Researcher: Which surface of the target does the binder cover? The target is a DUF6894 domain-containing protein from an unclassified Rhizobium, possibly a single domain of it.

Target: MPIYFLHIRHSDSVDEDLEGASFDTLDEATSNAAGALRELVAQNLRAARQIDIYGIEITDPTGAVVASVSVEDAVLRELYQKDR

Starting nanobody: EVQLVESGGGLVQPGGSLRLSCAASGVTSGFNSMGWFRQAPGKGREFVATHRILGNTDRTNYADSVKGRFTISRDNAGNSVYLQMNSLRAEDTAVYYCLFRGFRDDTSPSLEKYWGQGTQVTVSS

Predicted starting complex, target first:
């Protein structure tokens, strides 16, 4: 199974995913990244902290960026689309 | 102040077992991960296992080289992580590092990484 790394982008830095995870497909890794973004935003909201998370860059083991997911798409668009 | 306290390393014969422990303090209980990396002499730091808390669910991941032999677990409070290492082999010899990745219990909006100082595991006959 391919291994992907889900790096979290902040305004001034990137929090590198040193652990990685195996996924059957890039689409599965992208869906997992979207879920992770939703949880991270929710944690900041519950703690009344400033939200400084902008997205996730997905890389393969060589470091190549193979996908990205934005907070706007993962949190805002998905929630409003599902409410229909 | 975030602090990580590691224990449980030592010398063991092939086929033996060890249990590593790492306790974190000064952290929030929200989204975080606690896991283990290892570094053998002359090699880079290698992922071993992680336990990630994500809302109401948790997720574990293992390096292929340790699947079926190592088991990661966390205590009820989620601030301590354990690595049960069974069927140890010579290639498991390394310094094992605990990693905590999560938010501090302050106003910082960014995830942080905290490493332990490491504990030596030596598998030798």
């Amino acid at each position: 199974m391919p291994i992907y790394f889900l790096h979290i982008r902040h305004s001034d830095s990137v929090d590198e995913d040193l652990e990685g995870a195996s996924f059957d497909t890039l689409d599965e890794a992208t869906s997992n990244a979207a879920g992770a973004l939703r949880e991270l935003v929710a944690q900041n909201l519950r703690a009344a902290r400033q939200i400084d998370i902008y997205g996730i860059e997905i890389t393969d083991p060589t470091g190549a960026v193979v996908a990205s997911v934005s907070v706007e798409d993962a949190v805002l668009r998905e929630l409003y689309q599902k409410d229909r | 102040e975030v602090q990580l306290v590691e224990s449980g390393g030592g010398l063991v014969q092939p086929g033996g077992s060890l249990r590593l422990s790492c306790a974190a303090s000064g952290v929030t209980s929200g989204f975080n991960s606690m896991g283990w990396f290892r570094q053998a002499p002359g090699k880079g730091r290698e992922f071993v296992a992680t336990h990630r808390i994500l809302g109401n669910t948790d997720r574990t991941n293992y390096a292929d080289s340790v699947k079926g032999r190592f088991t990661i677990s966390r205590d009820n409070a989620g601030n301590s992580v354990y690595l049960q290492m069974n069927s140890l082999r010579a290639e498991d010899t390394a310094v094992y590092y605990c990693l905590f990745r999560g938010f501090r219990d302050d106003t910082s909006p960014s995830l942080e990484k905290y490493w332990g100082q490491g504990t030596q595991v030596t598998v030798s006959s």

Modeller: It covers an acidic loop carrying Asp15, Asp17 and Glu19, a strand with Ile8, a helix with Leu40, and loops around His10 and Arg49. Numbering is sequential along each chain, without an antibody scheme. All structures and outcomes here are computed, and none comes from an experiment.

Researcher: What does L54S do? The binder's Leu54, in CDR2, rests against target Glu39.

Modeller: Predicted binding is about unchanged, so the starting design remains the current lead. Serine hydrogen-bonds to the backbone of target Ala36, while contacts elsewhere come and go, perhaps cancelling out.

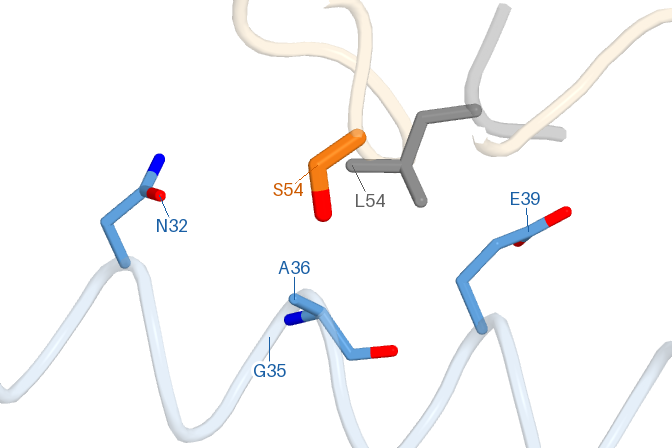
L54S near target Ala36 and Glu39, with the old side chain gray, the new one orange and target residues blue. Only one of the repeated predictions is pictured each time, with dashes for its possible hydrogen bonds; the text follows the consensus of the predictions, so the two can differ.

Researcher: And S110T, in CDR3, where serine lies against target His10?

Modeller: This candidate is predicted to bind worse. Threonine still meets His10, but binder Phe103, Pro109 and Trp115 lose contacts, despite gains elsewhere. Its branched side chain may nudge the loop.

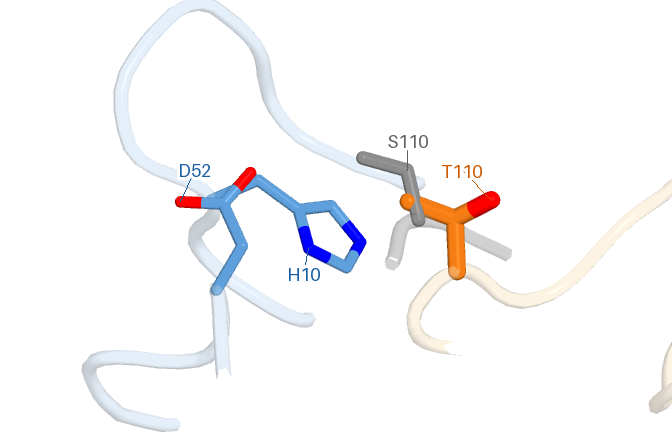
S110T beside target His10 and Asp52.

Researcher: What about S108Y? That CDR3 serine only grazes target Arg49.

Modeller: The calculation strongly disfavors it and finds no reliable binding arrangement. There may be too little room for an aromatic ring.

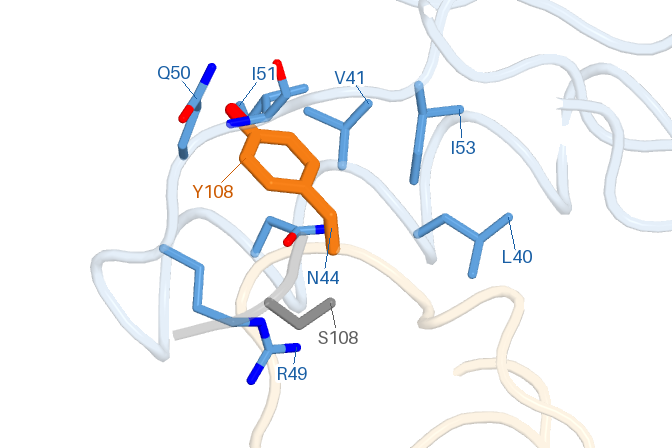
S108Y laid onto the earlier pose, near target Asn44, Arg49 and Gln50.

Researcher: How does S110R fare, replacing the serine against target His10?

Modeller: It is a predicted gain and becomes the current lead. Arginine keeps the His10 contact, hydrogen-bonds to target Ser11 and Ser13, and forms salt bridges with Asp12 and Asp52. Its length and positive charge probably let it engage acids that serine and threonine cannot.

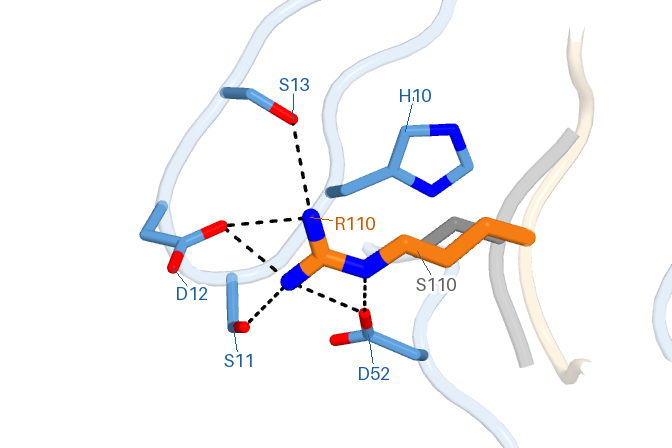
S110R among target His10, Ser11, Asp12, Ser13 and Asp52.

Researcher: Take L111N. This CDR3 leucine sits against target Ile8, Asp15 and Leu40, and its backbone hydrogen-bonds to His10.

Modeller: The predicted loss is large, with no dependable model of the complex. Polar asparagine probably cannot replace leucine against the nonpolar Ile8 and Leu40.

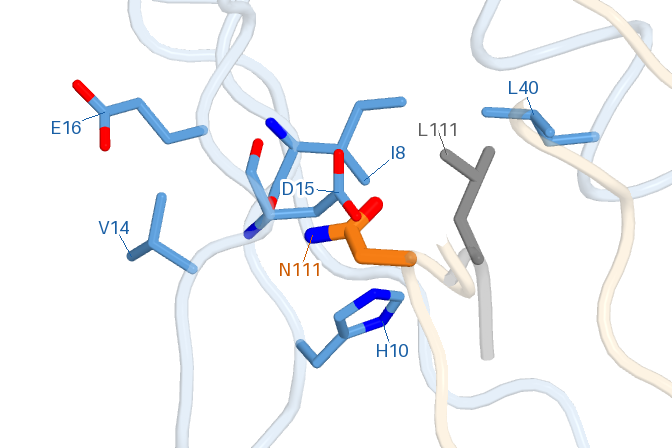
L111N laid onto the earlier pose, near target Ile8, Asp15 and Leu40.

Researcher: What of S108G, at the serine brushing target Arg49?

Modeller: The calculation has no real preference, and the current lead stands. Glycine hydrogen-bonds to Arg49 through its backbone. This position seems to need little side chain and to tolerate bulk poorly.

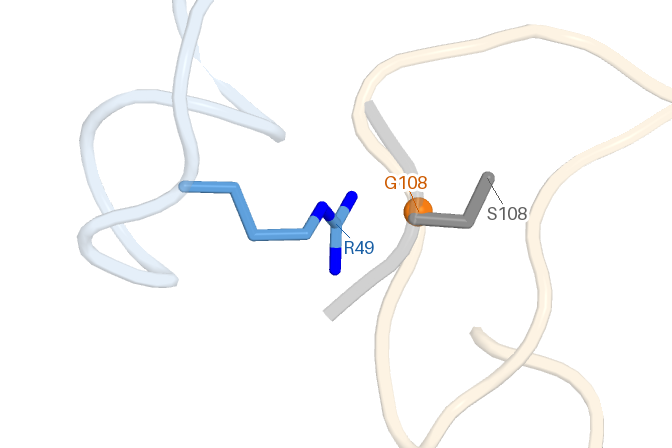
S108G beside target Arg49.

Researcher: And R104K? The CDR3 arginine has only a glancing contact with target Arg49.

Modeller: Predicted binding stays level, so the mutation is not kept. Lysine makes no lasting target contact, which suggests a peripheral position.

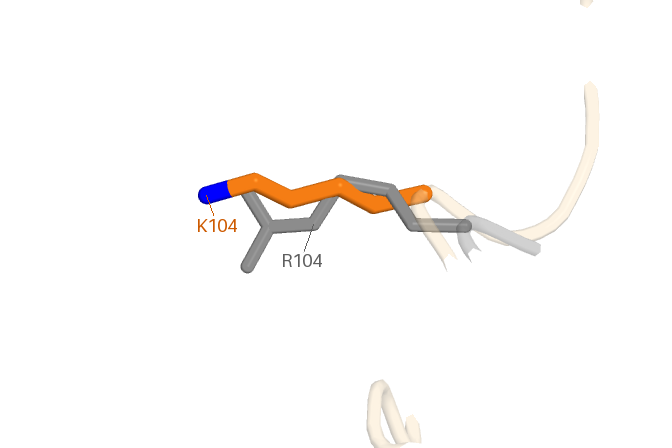
R104K, with no target residue close enough to draw.

Researcher: What happens with L54T? In the current lead, the leucine lies along target Gly35, Ala36 and Glu39.

Modeller: It is predicted to weaken binding greatly. Threonine touches only Ala36. Binder Asn61 gains a hydrogen bond to target Ser22, but binder Arg59 loses one there, and Thr50 and Leu99 lose contacts with target Glu19. A shifted fit may be responsible, since shortening this side chain to serine was tolerated in the starting design.

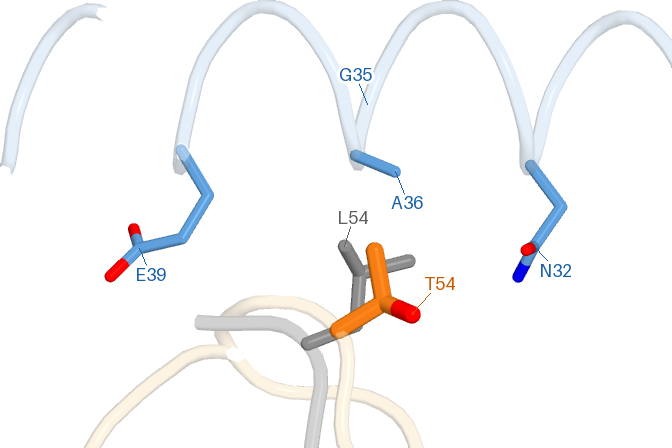
L54T beside target Gly35, Ala36 and Glu39.

Researcher: Consider F31Y, in CDR1. The phenylalanine nestles against target Ile8, Ala36 and Leu40.

Modeller: The calculation favors it, and it joins S110R in the current lead. Tyrosine keeps an aromatic ring against Ala36 and Leu40. No new hydroxyl bond appears, so the contacts do not explain the gain.

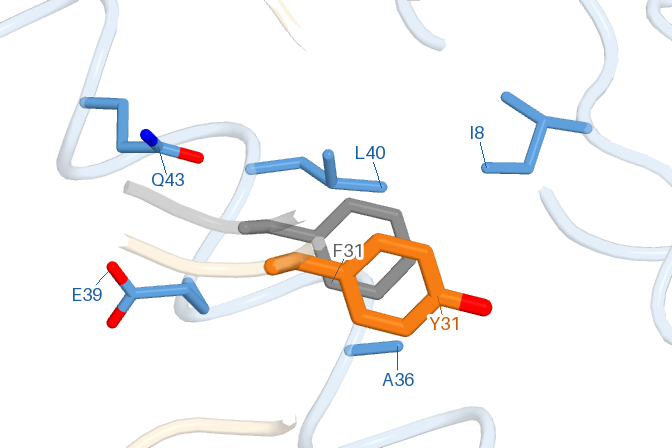
F31Y near target Ile8, Ala36 and Leu40.

Researcher: How about F103Y? That CDR3 ring contacts target Leu40, Gln43 and Ile53.

Modeller: There is no clear predicted change, and phenylalanine stays. Tyrosine meets Leu40, Gln43 and Arg49 and hydrogen-bonds to Asn44, but leaves Ile53. Either ring seems to suit this partly polar patch.

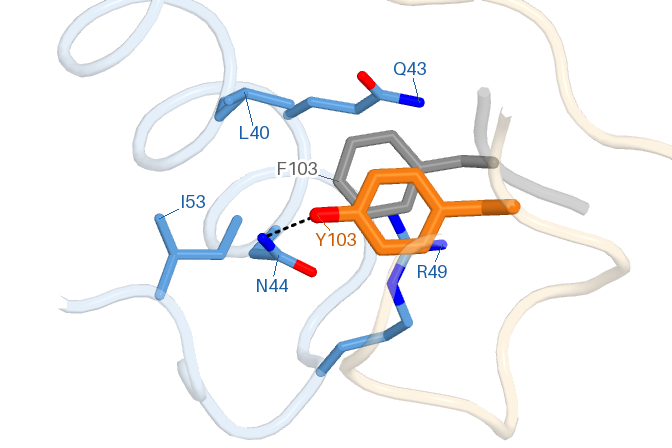
F103Y among target Leu40, Gln43, Asn44, Arg49 and Ile53.

Researcher: What does L54S do in the current lead, where the leucine touches target Asn32?

Modeller: Here it is predicted to bind far worse, and no convincing pose emerges. The same mutation was neutral earlier, so its effect apparently depends on the rest of the binder. The leucine's Asn32 contact alone does not explain the difference.

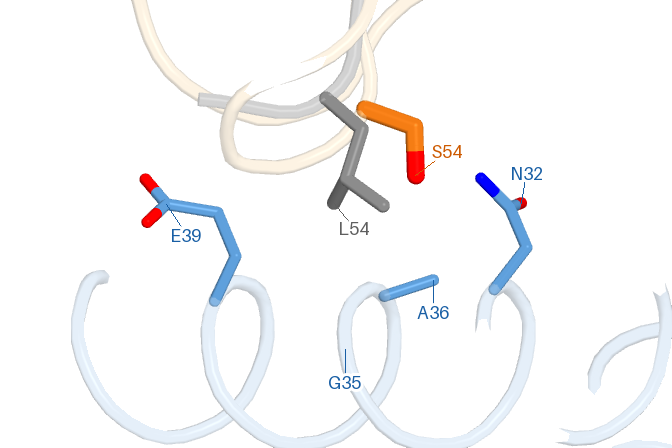
L54S laid onto the earlier pose, near target Asn32, Ala36 and Glu39.

Researcher: And R52K? This CDR2 arginine forms a salt bridge with target Asp17.

Modeller: It is predicted to strengthen binding and enters the current lead. Lysine pairs with both Asp17 and Glu19 and lies against Gly20 and Ala21. Binder Leu54, Thr57 and Arg59 also gain contacts, with target Leu6, Asn32 and Ala21 respectively. The slimmer positive side chain may let CDR2 settle more snugly.

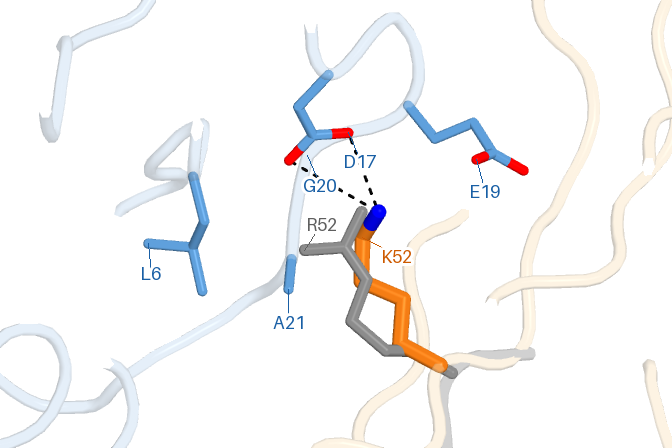
R52K near target Asp17, Glu19, Gly20 and Ala21.

Researcher: What about T50K? The CDR2 threonine touches target Glu19 and hydrogen-bonds to it.

Modeller: A large predicted loss follows, with no trustworthy pose. Although its charge complements Glu19, lysine is probably too long for this spot and would sit close to the binder's positive Lys52.

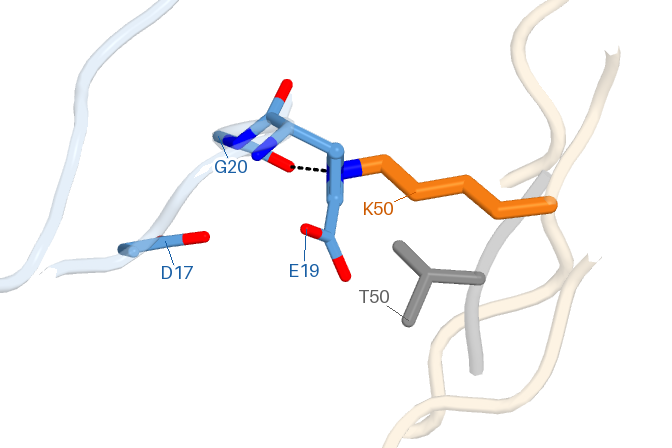
T50K near target Asp17, Glu19 and Gly20.

Researcher: How does L54F fare, now that the leucine rests on target Leu6 and Phe23?

Modeller: It is disfavored by the calculation. Phenylalanine retains both contacts and adds target Ala21, so the contacts offer no clear explanation. The rigid ring may fit less comfortably.

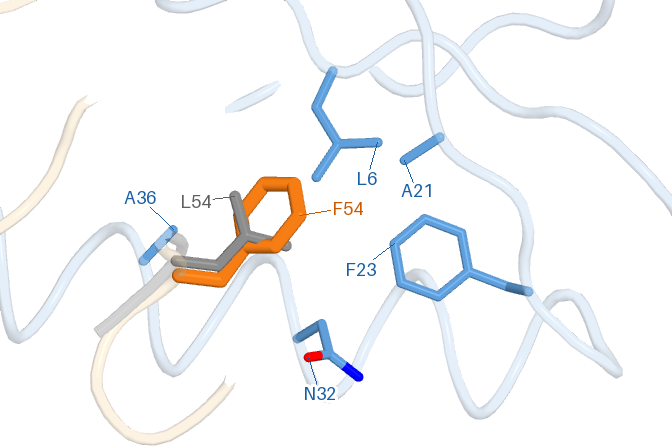
L54F near target Leu6, Ala21 and Phe23.

Researcher: Take R101G, in CDR3. The arginine forms salt bridges with target Asp15 and Asp17 and hydrogen-bonds to the backbones of Leu6 and Asp15.

Modeller: The candidate is predicted to bind much worse, and its placement becomes uncertain. Glycine can supply none of those side-chain bonds, so it probably removes a central anchor and may loosen CDR3.

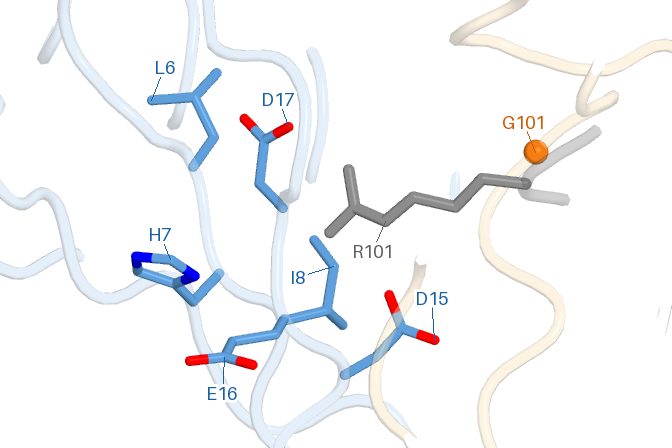
R101G laid onto the earlier pose, near target Leu6, Asp15 and Asp17.

Researcher: And T50H, replacing the threonine that hydrogen-bonds to target Glu19?

Modeller: The calculation heavily disfavors it. Histidine touches Glu19 without that bond, and binder Thr60 loses its backbone pairing with target Ser22. Together with lysine, this suggests the site needs a small hydrogen-bond donor.

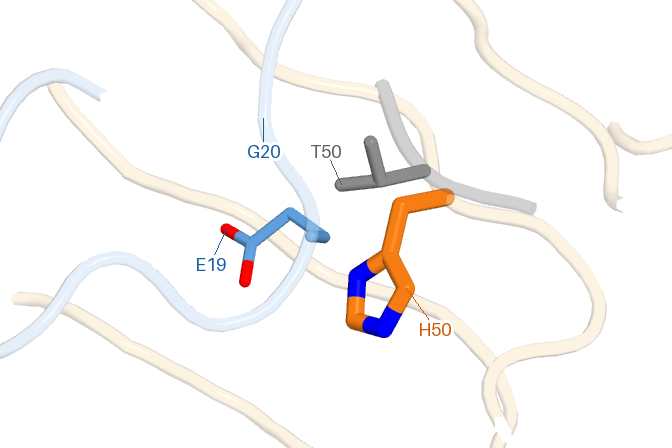
T50H beside target Glu19 and Gly20.

Researcher: What does K113N do? This CDR3 lysine forms a salt bridge with target Asp15, bonds to the Glu16 backbone and lies against Leu18.

Modeller: It is predicted to weaken binding. Asparagine only skims Asp15 and Leu18, and binder Arg101 loses its salt bridge with target Asp17. Both length and charge probably matter here.

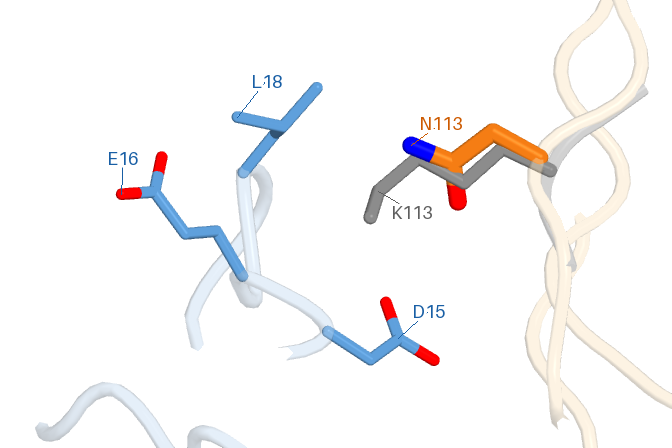
K113N near target Asp15, Glu16 and Leu18.

Researcher: Which design comes out best overall?

Modeller: The one carrying F31Y/R52K/S110R, which is predicted to bind far better than the start and has a confidently modelled interface.

Final nanobody: EVQLVESGGGLVQPGGSLRLSCAASGVTSGYNSMGWFRQAPGKGREFVATHKILGNTDRTNYADSVKGRFTISRDNAGNSVYLQMNSLRAEDTAVYYCLFRGFRDDTSPRLEKYWGQGTQVTVSS

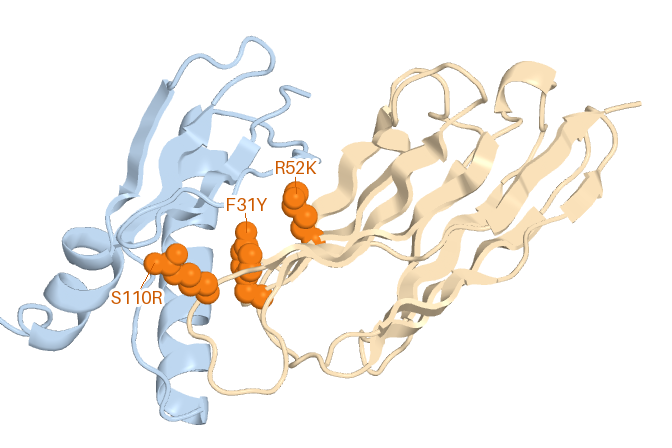
The final complex, with the target pale blue, the binder pale orange and the side chains at F31Y/R52K/S110R as orange spheres.

Researcher: What does this target want from a binder?

Modeller: The predictions favor positive side chains facing its acids: binder Arg110 at target Asp12 and Asp52, Arg101 and Lys113 around Asp15, and Lys52 at Asp17 and Glu19. Fit matters alongside charge, since target Glu19 is better served by small, hydrogen-bonding threonine at binder position 50 than by lysine or histidine.

They also favor nonpolar cover for target Ile8 and Leu40 from binder Leu111 and Tyr31, with an aromatic ring at 103 beside Leu40. Leucine is the safest choice at binder position 54, where it meets target Leu6 and Phe23.

The calculations argue against bulk at binder positions 50 and 108, asparagine at 111, and giving up the long positive side chains at 101 and 113. They also caution against assuming that a mutation tolerated in one design will be tolerated in the next.